A minibinder on the β-sheet of a MliC family protein

The starting design was a 69-residue minibinder, modelled with three helices and a short strand lying against the β-strands of its target, a MliC family protein from Ruegeria.

Target sequence, possibly a single domain of the protein: MTLVRSIAASLILASLGFAATAQIDILSVTFSCEDNTEIPVSYFNATDGSGAAAMVIDGELIAMRQAESGSGVRYISEGAEGTYTLRSKGWDALISYQASGNTAPEQLLLANCTSR

Starting binder: NYFAFPPDSPEFQRFFEMIKKQAKSRKSKKKSKKSKKSKGGRISLDELEKFENAEDFYDAFMRMFSSQN

Modelled complex:
Amino acid sequence: MTLVRSIAASLILASLGFAATAQIDILSVTFSCEDNTEIPVSYFNATDGSGAAAMVIDGELIAMRQAESGSGVRYISEGAEGTYTLRSKGWDALISYQASGNTAPEQLLLANCTSR
Amino acid sequence: NYFAFPPDSPEFQRFFEMIKKQAKSRKSKKKSKKSKKSKGGRISLDELEKFENAEDFYDAFMRMFSSQN
């Protein structure tokens, strides 16, 4: 009757404790546009450099992701019915919409939006 | 993971409260009708008003980003 309990003391529970969540800052502003139209916008900036925004237009919350822009910052929301674009630079912004379709032109919905 | 964050973050709670306030203050005529289901990254304010807590809203909100291309 020999012993067989070699204790595999598997002691390797070296939990290094990296909580791997990207931190995110959320900045909310309200743009004032023509005709006393106010557009609430929230920006979501992650520490890994990714960015997103959400805005309220025509009774809908519209989620947008950041896209390349030569000047300022551009956010795009592509939907089945069409695409919203928010372009912001400094304190100013403009919002455009392009309906889905082969030849639909991009149209400026709101110009002269400012967050000051 | 795109930009994931905990649903109980104070910043997101504040965002949810702000959006709910916008939904309440948008007191206009309901233009009845055929709002079929929409897809993509949009949620109507009427739908937003139905969320009772930020956790339920978080799931819908994060889904808005993953449904975009």

Residues below are the binder's unless marked as the target's. Phe3, Phe5 and Phe15 covered a patch around target Ile24 and Phe44. Leu48, Phe57, Phe61 and Met64 gathered around target Leu61, while Phe65 lay over target Ala52 and Ala63. Gly41, Ile43 and Leu45 formed main-chain hydrogen bonds with target Ala63, Leu61 and Gly59, respectively.

Every structure, gain, loss and unchanged result described here was computed rather than measured.

1. F12Q and R42K brought a large predicted loss against the starting design. Position 12 only grazed target Ile26 in either form. Arg42 had hydrogen-bonded to target Ser77 and Gly82 and rested against target Tyr84, whereas lysine lay along target Ile62 and formed a salt bridge with target Glu60. Its single amine may have been a poor substitute for arginine's branched set of donors, although F12Q could also have contributed.

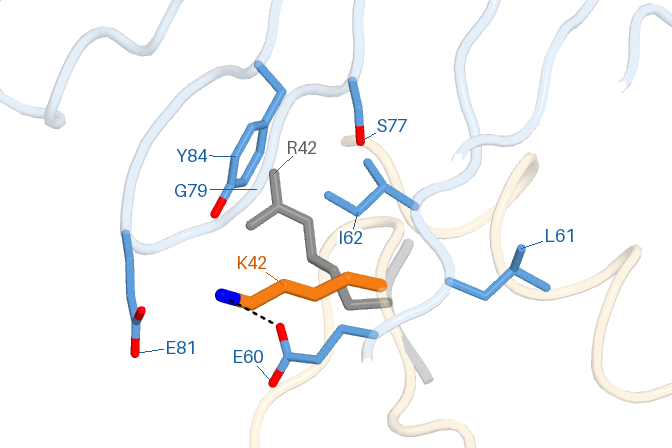
R42K near target Glu60, Ile62, Ser77 and Tyr84, with the old side chain gray, the new one orange and target residues blue. Only one of the repeated predictions is pictured each time, with dashes for its possible hydrogen bonds; only those that persist from model to model count as bonds in the text.

2. With F5L and L48W, the modelled interface deteriorated. Leu5 kept its contact with target Ile24 and added target Phe44, and Trp48 still met target Leu61. However, the main-chain bonds from Gly41 and Ile43 disappeared, as did the contact made by Phe57. The bulky indole may have crowded the strand pairing.

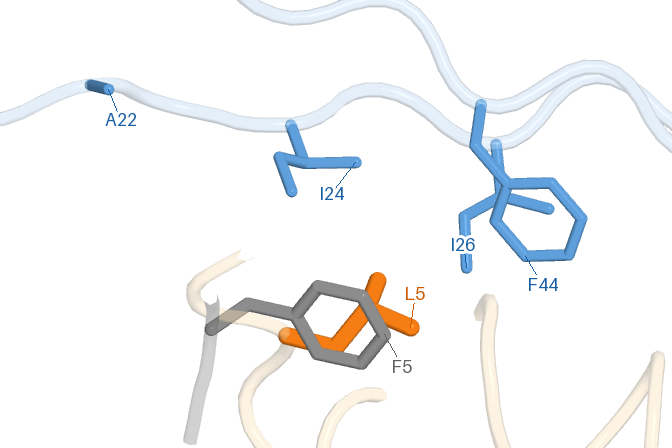
F5L beside target Ile24, Ile26 and Phe44.

3. The variant carrying F15L and I43H was predicted to bind far more weakly. Phe15 had lain on target Ser42 and Phe44, and Ile43 had paired with the backbone of target Leu61. The variant could not be placed reliably, so damage from the smaller leucine or the more polar histidine remained conjecture.

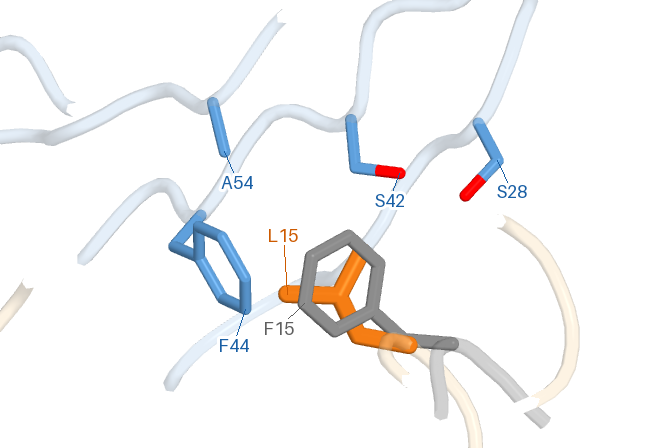
F15L beside target Ser42, Phe44 and Ala54.

4. G41P with F61Y gave a large predicted loss and no dependable binding arrangement. Proline restricts the backbone and lacks an amide hydrogen, which could have disrupted pairing with target Ala63. Tyrosine added a hydroxyl where Phe61 had met nonpolar target Phe44, Ala54 and Leu61, a setting unlikely to satisfy it.

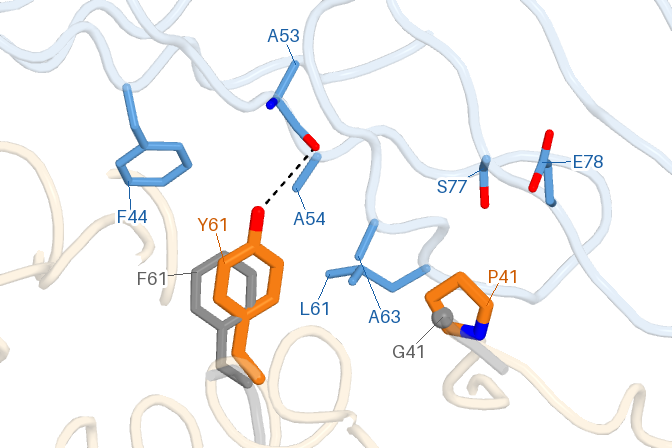
G41P and F61Y with target Phe44, Ala54, Leu61 and Ala63.

5. E11Q and Q22E improved the modelled interface, and this variant became the running best. The two positions kept their respective contacts with target Ile26 and Pro40. Arg26 gained a hydrogen bond to the backbone of target Glu38, while Asn69 lost one to target Arg65. In effect, a negative charge moved along the first helix, perhaps to a more suitable site, but neither mutation was tested alone.

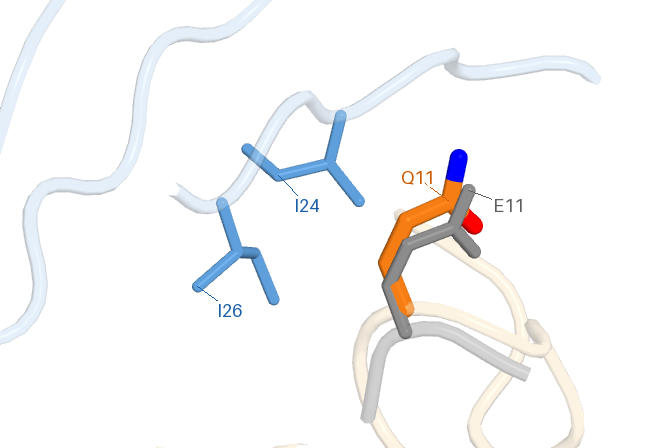
E11Q beside target Ile24 and Ile26.

6. When F5L and L45R were added to the new running best, the modelled interface deteriorated sharply. Leu5 reached target Ile24, Ile26 and Phe44. Arg45 stayed beside target Gly59 but lacked leucine's main-chain bond to it and its contact with target Val56. A charged side chain probably suited that nonpolar spot poorly.

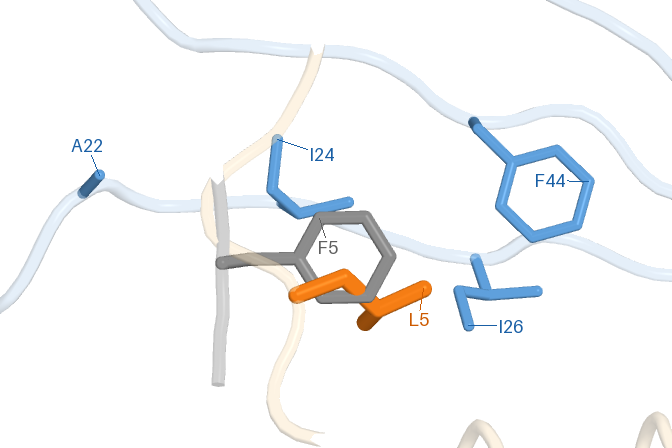
F5L among target Ala22, Ile24, Ile26 and Phe44.

7. F61N and Q68L produced a large predicted loss, leaving the binder's placement uncertain. Small, polar asparagine presumably could not replace the ring that had covered target Phe44, Ala54 and Leu61. Leucine, in turn, lacked the amide with which Gln68 had bonded to the backbone of target Ala63 and Glu78.

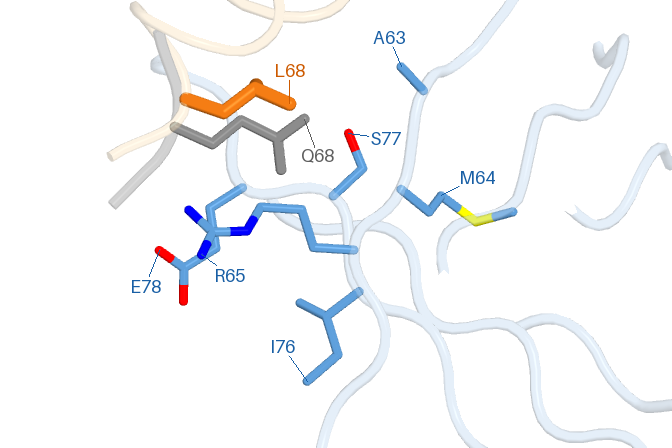
Q68L near target Ala63 and Glu78, with the variant laid onto the earlier design's pose.

8. With I19M and I43M, the design was predicted to bind more tightly, and both were carried forward. Position 19 shifted from target Leu61 to target Val56, while Met43 preserved the strand pairing. Elsewhere, Tyr2 engaged target Gly51 and Arg65 and Met18 reached target Ser28, though Leu48 left target Leu61 and Met64 left target Ile62. The flexible, unbranched methionines may have let the binder settle differently.

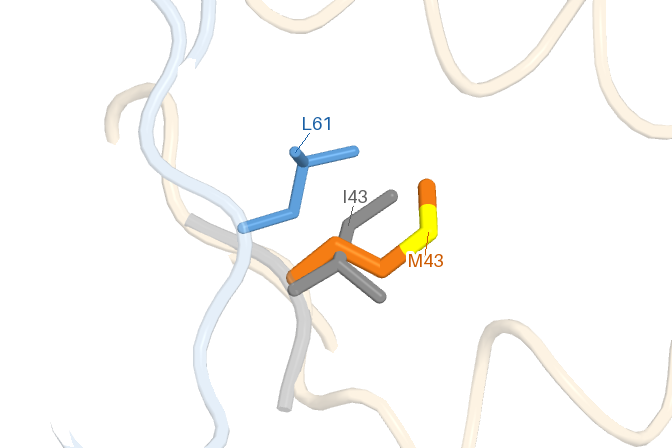
I43M beside target Leu61.

9. P6A and E22A led to a predicted loss. Pro6 had touched target Ala22 and Glu22 had touched target Pro40, but neither alanine held a lasting contact, and Tyr2 disengaged. A looser amino-terminal loop or a shorter reach from the helix could have been responsible.

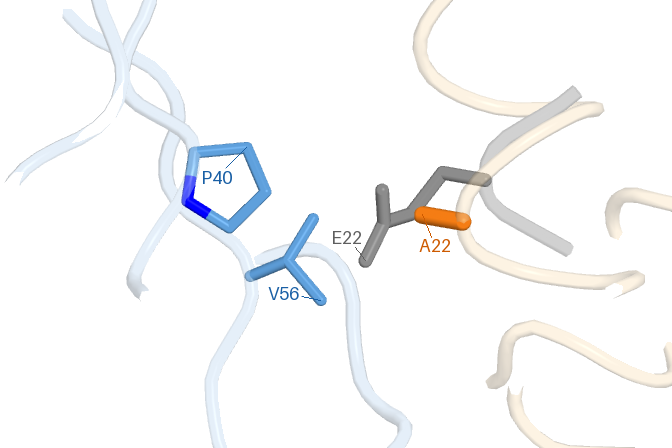
E22A near target Pro40 and Val56.

10. After F15V and F57M, the modelled interface deteriorated greatly, and no trustworthy pose emerged. Phe15 had spanned target Ser42, Phe44 and Leu61, the last also contacted by Phe57. Removing both rings probably left this hydrophobic surface poorly covered.

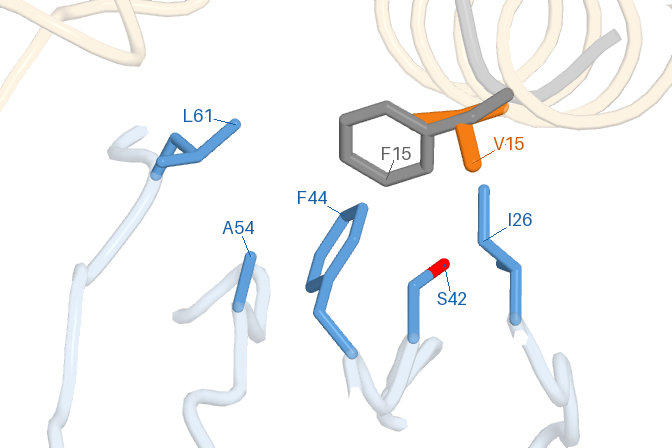
F15V with target Ser42, Phe44 and Leu61.

11. F5M and S25K left predicted binding essentially unchanged, so the running best stood. Met5 retained target Ile24 and Phe44 and picked up target Ile26, which Phe12 relinquished. Position 25 made no persistent contact in either form. Methionine thus appeared an adequate stand-in for the ring.

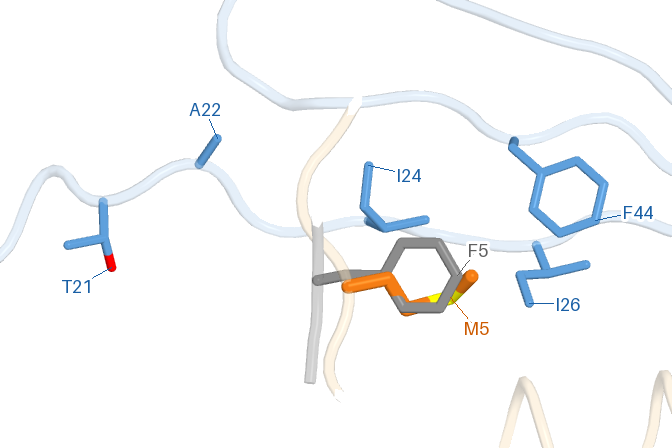
F5M beside target Ile24, Ile26 and Phe44.

12. The L45R and F65Y variant was predicted to bind much more weakly and had no well-defined position on the target. Arginine again replaced the leucine that met target Val56. Tyrosine added polarity where Phe65 had rested on target Ala52, Ala63 and Met64. Either could have spoiled a nonpolar contact.

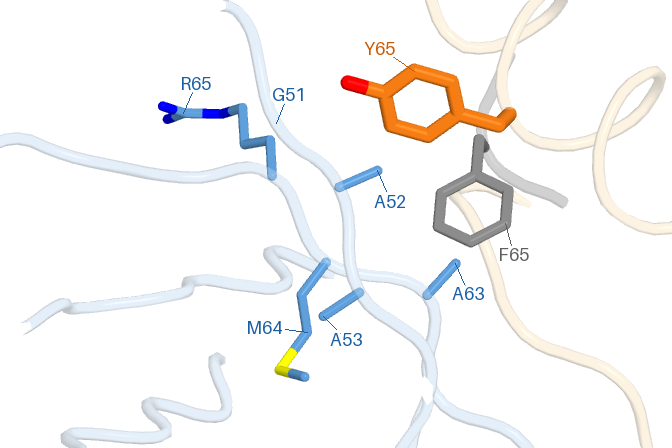
F65Y near target Ala52, Ala63 and Met64.

13. F12Y together with E22N caused a large predicted loss. The original residues had contacted target Ile26 and Pro40, respectively. The variant could not be positioned with confidence, and those modest contacts did not explain so large an effect.

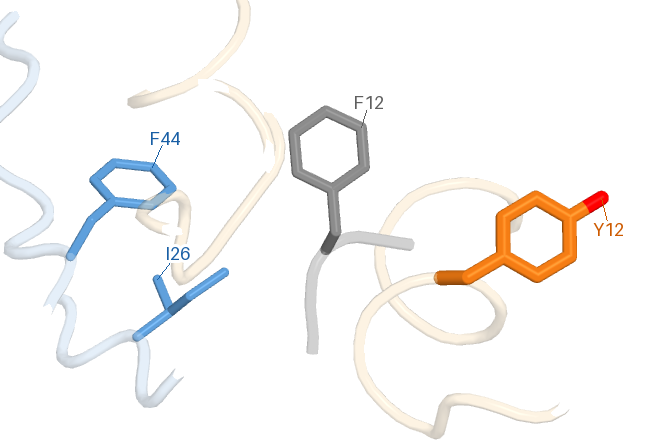
F12Y near target Ile26 and Phe44, with the variant superimposed on the earlier design's pose.

14. F15M and R26I made the modelled interface deteriorate. Met15 kept target Ser42 and Phe44 but exchanged target Leu61 for target Ile26. Whereas Arg26 had leaned on target Gly59, its replacement only brushed target Val56. Tyr2 also lost its hold, so the cost may have been spread over several sites.

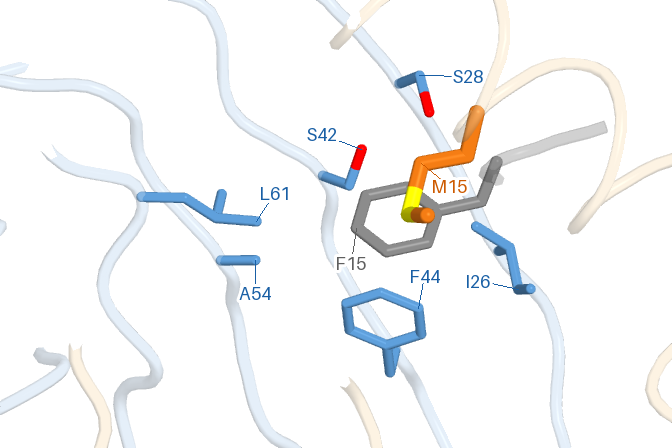
F15M among target Ile26, Ser42, Phe44 and Leu61.

15. For F3N and N69K, the result was a predicted loss. Phe3 had nestled against target Ile24, Phe44 and Ala52, but asparagine found no stable partner, and neighbouring Tyr2 came away. Position 69 merely skimmed target Glu78 before and after. The contacts pointed toward the missing ring, though this step did not isolate it.

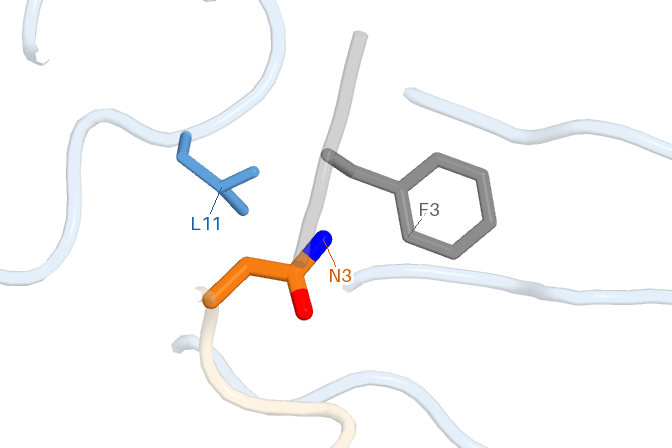
F3N with target Leu11, the old binder laid onto the new pose.

16. F5M and R26Y yielded a predicted gain and entered the running best. Met5 still met target Ile24 and Phe44, and Tyr26 still met target Gly59. The changes lay elsewhere: Met19 and Leu48 regained target Leu61, Tyr2 added target Ala52, and Phe12 left target Ile26. Since F5M had been part of a neutral pair in step 11, the tyrosine or the combination may have helped seat the helices.

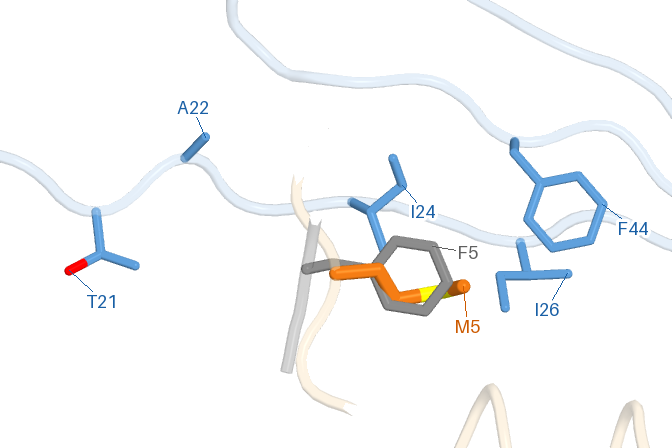
F5M with target Ala22, Ile24, Ile26 and Phe44.

17. With Y26Q and F65I, the binder was predicted to bind more weakly. Gln26 only grazed target Val56 and Gly59. Ile65 scarcely reached target Ala52 and Ala63, and lost the contact with target Met64 and the backbone hydrogen bond to target Arg65. Tyr2 detached too. The smaller replacements apparently could not cover the same surfaces as the rings.

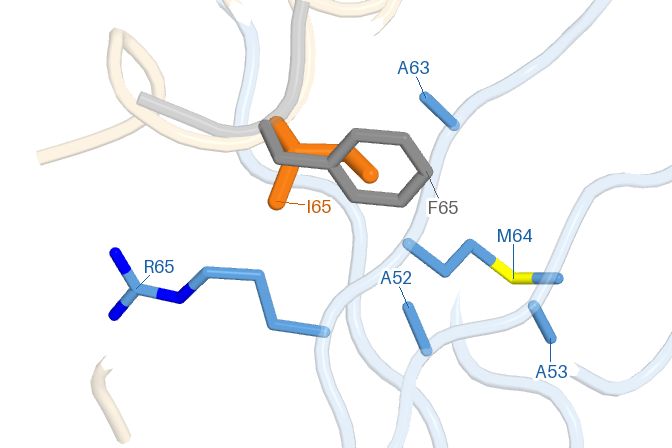
F65I near target Ala52, Ala63, Met64 and Arg65.

The best design overall came from step 16. It carried F5M, E11Q, I19M, Q22E, R26Y and I43M, had a confidently modelled interface, and was predicted to bind far more tightly than the start.

Final binder: NYFAMPPDSPQFQRFFEMMKKEAKSYKSKKKSKKSKKSKGGRMSLDELEKFENAEDFYDAFMRMFSSQN

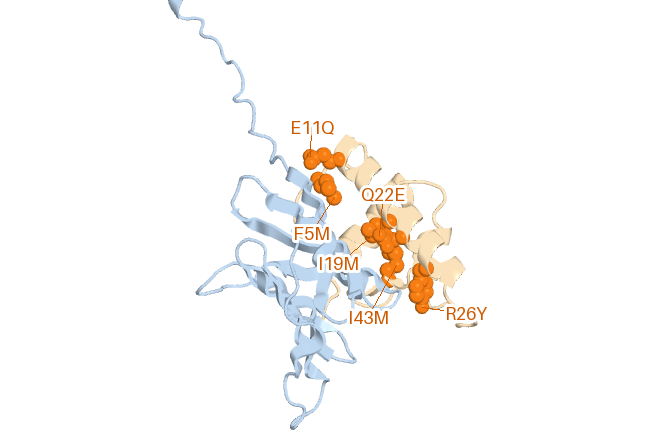
The final complex, with the target pale blue, the binder pale orange and side chains that differ from the start as orange spheres.

For this target, the predictions favored broad hydrophobic cover beside a paired strand. Phenylalanines at binder positions 3, 15, 61 and 65 covered the surface around target Phe44, Ala52, Leu61 and Ala63. Gly41, Met43 and Leu45 supplied the main-chain pairing, with Arg42 and Gln68 adding polar anchors. The favored combinations placed flexible methionines at 5, 19 and 43, glutamine at 11, glutamate at 22 and tyrosine at 26. The predictions disfavored variants that shrank those four phenylalanines, added hydroxyls at 61 or 65, or introduced proline at 41, lysine at 42, arginine at 45 or tryptophan at 48. Because mutations always came in pairs, each single-position preference remained an inference.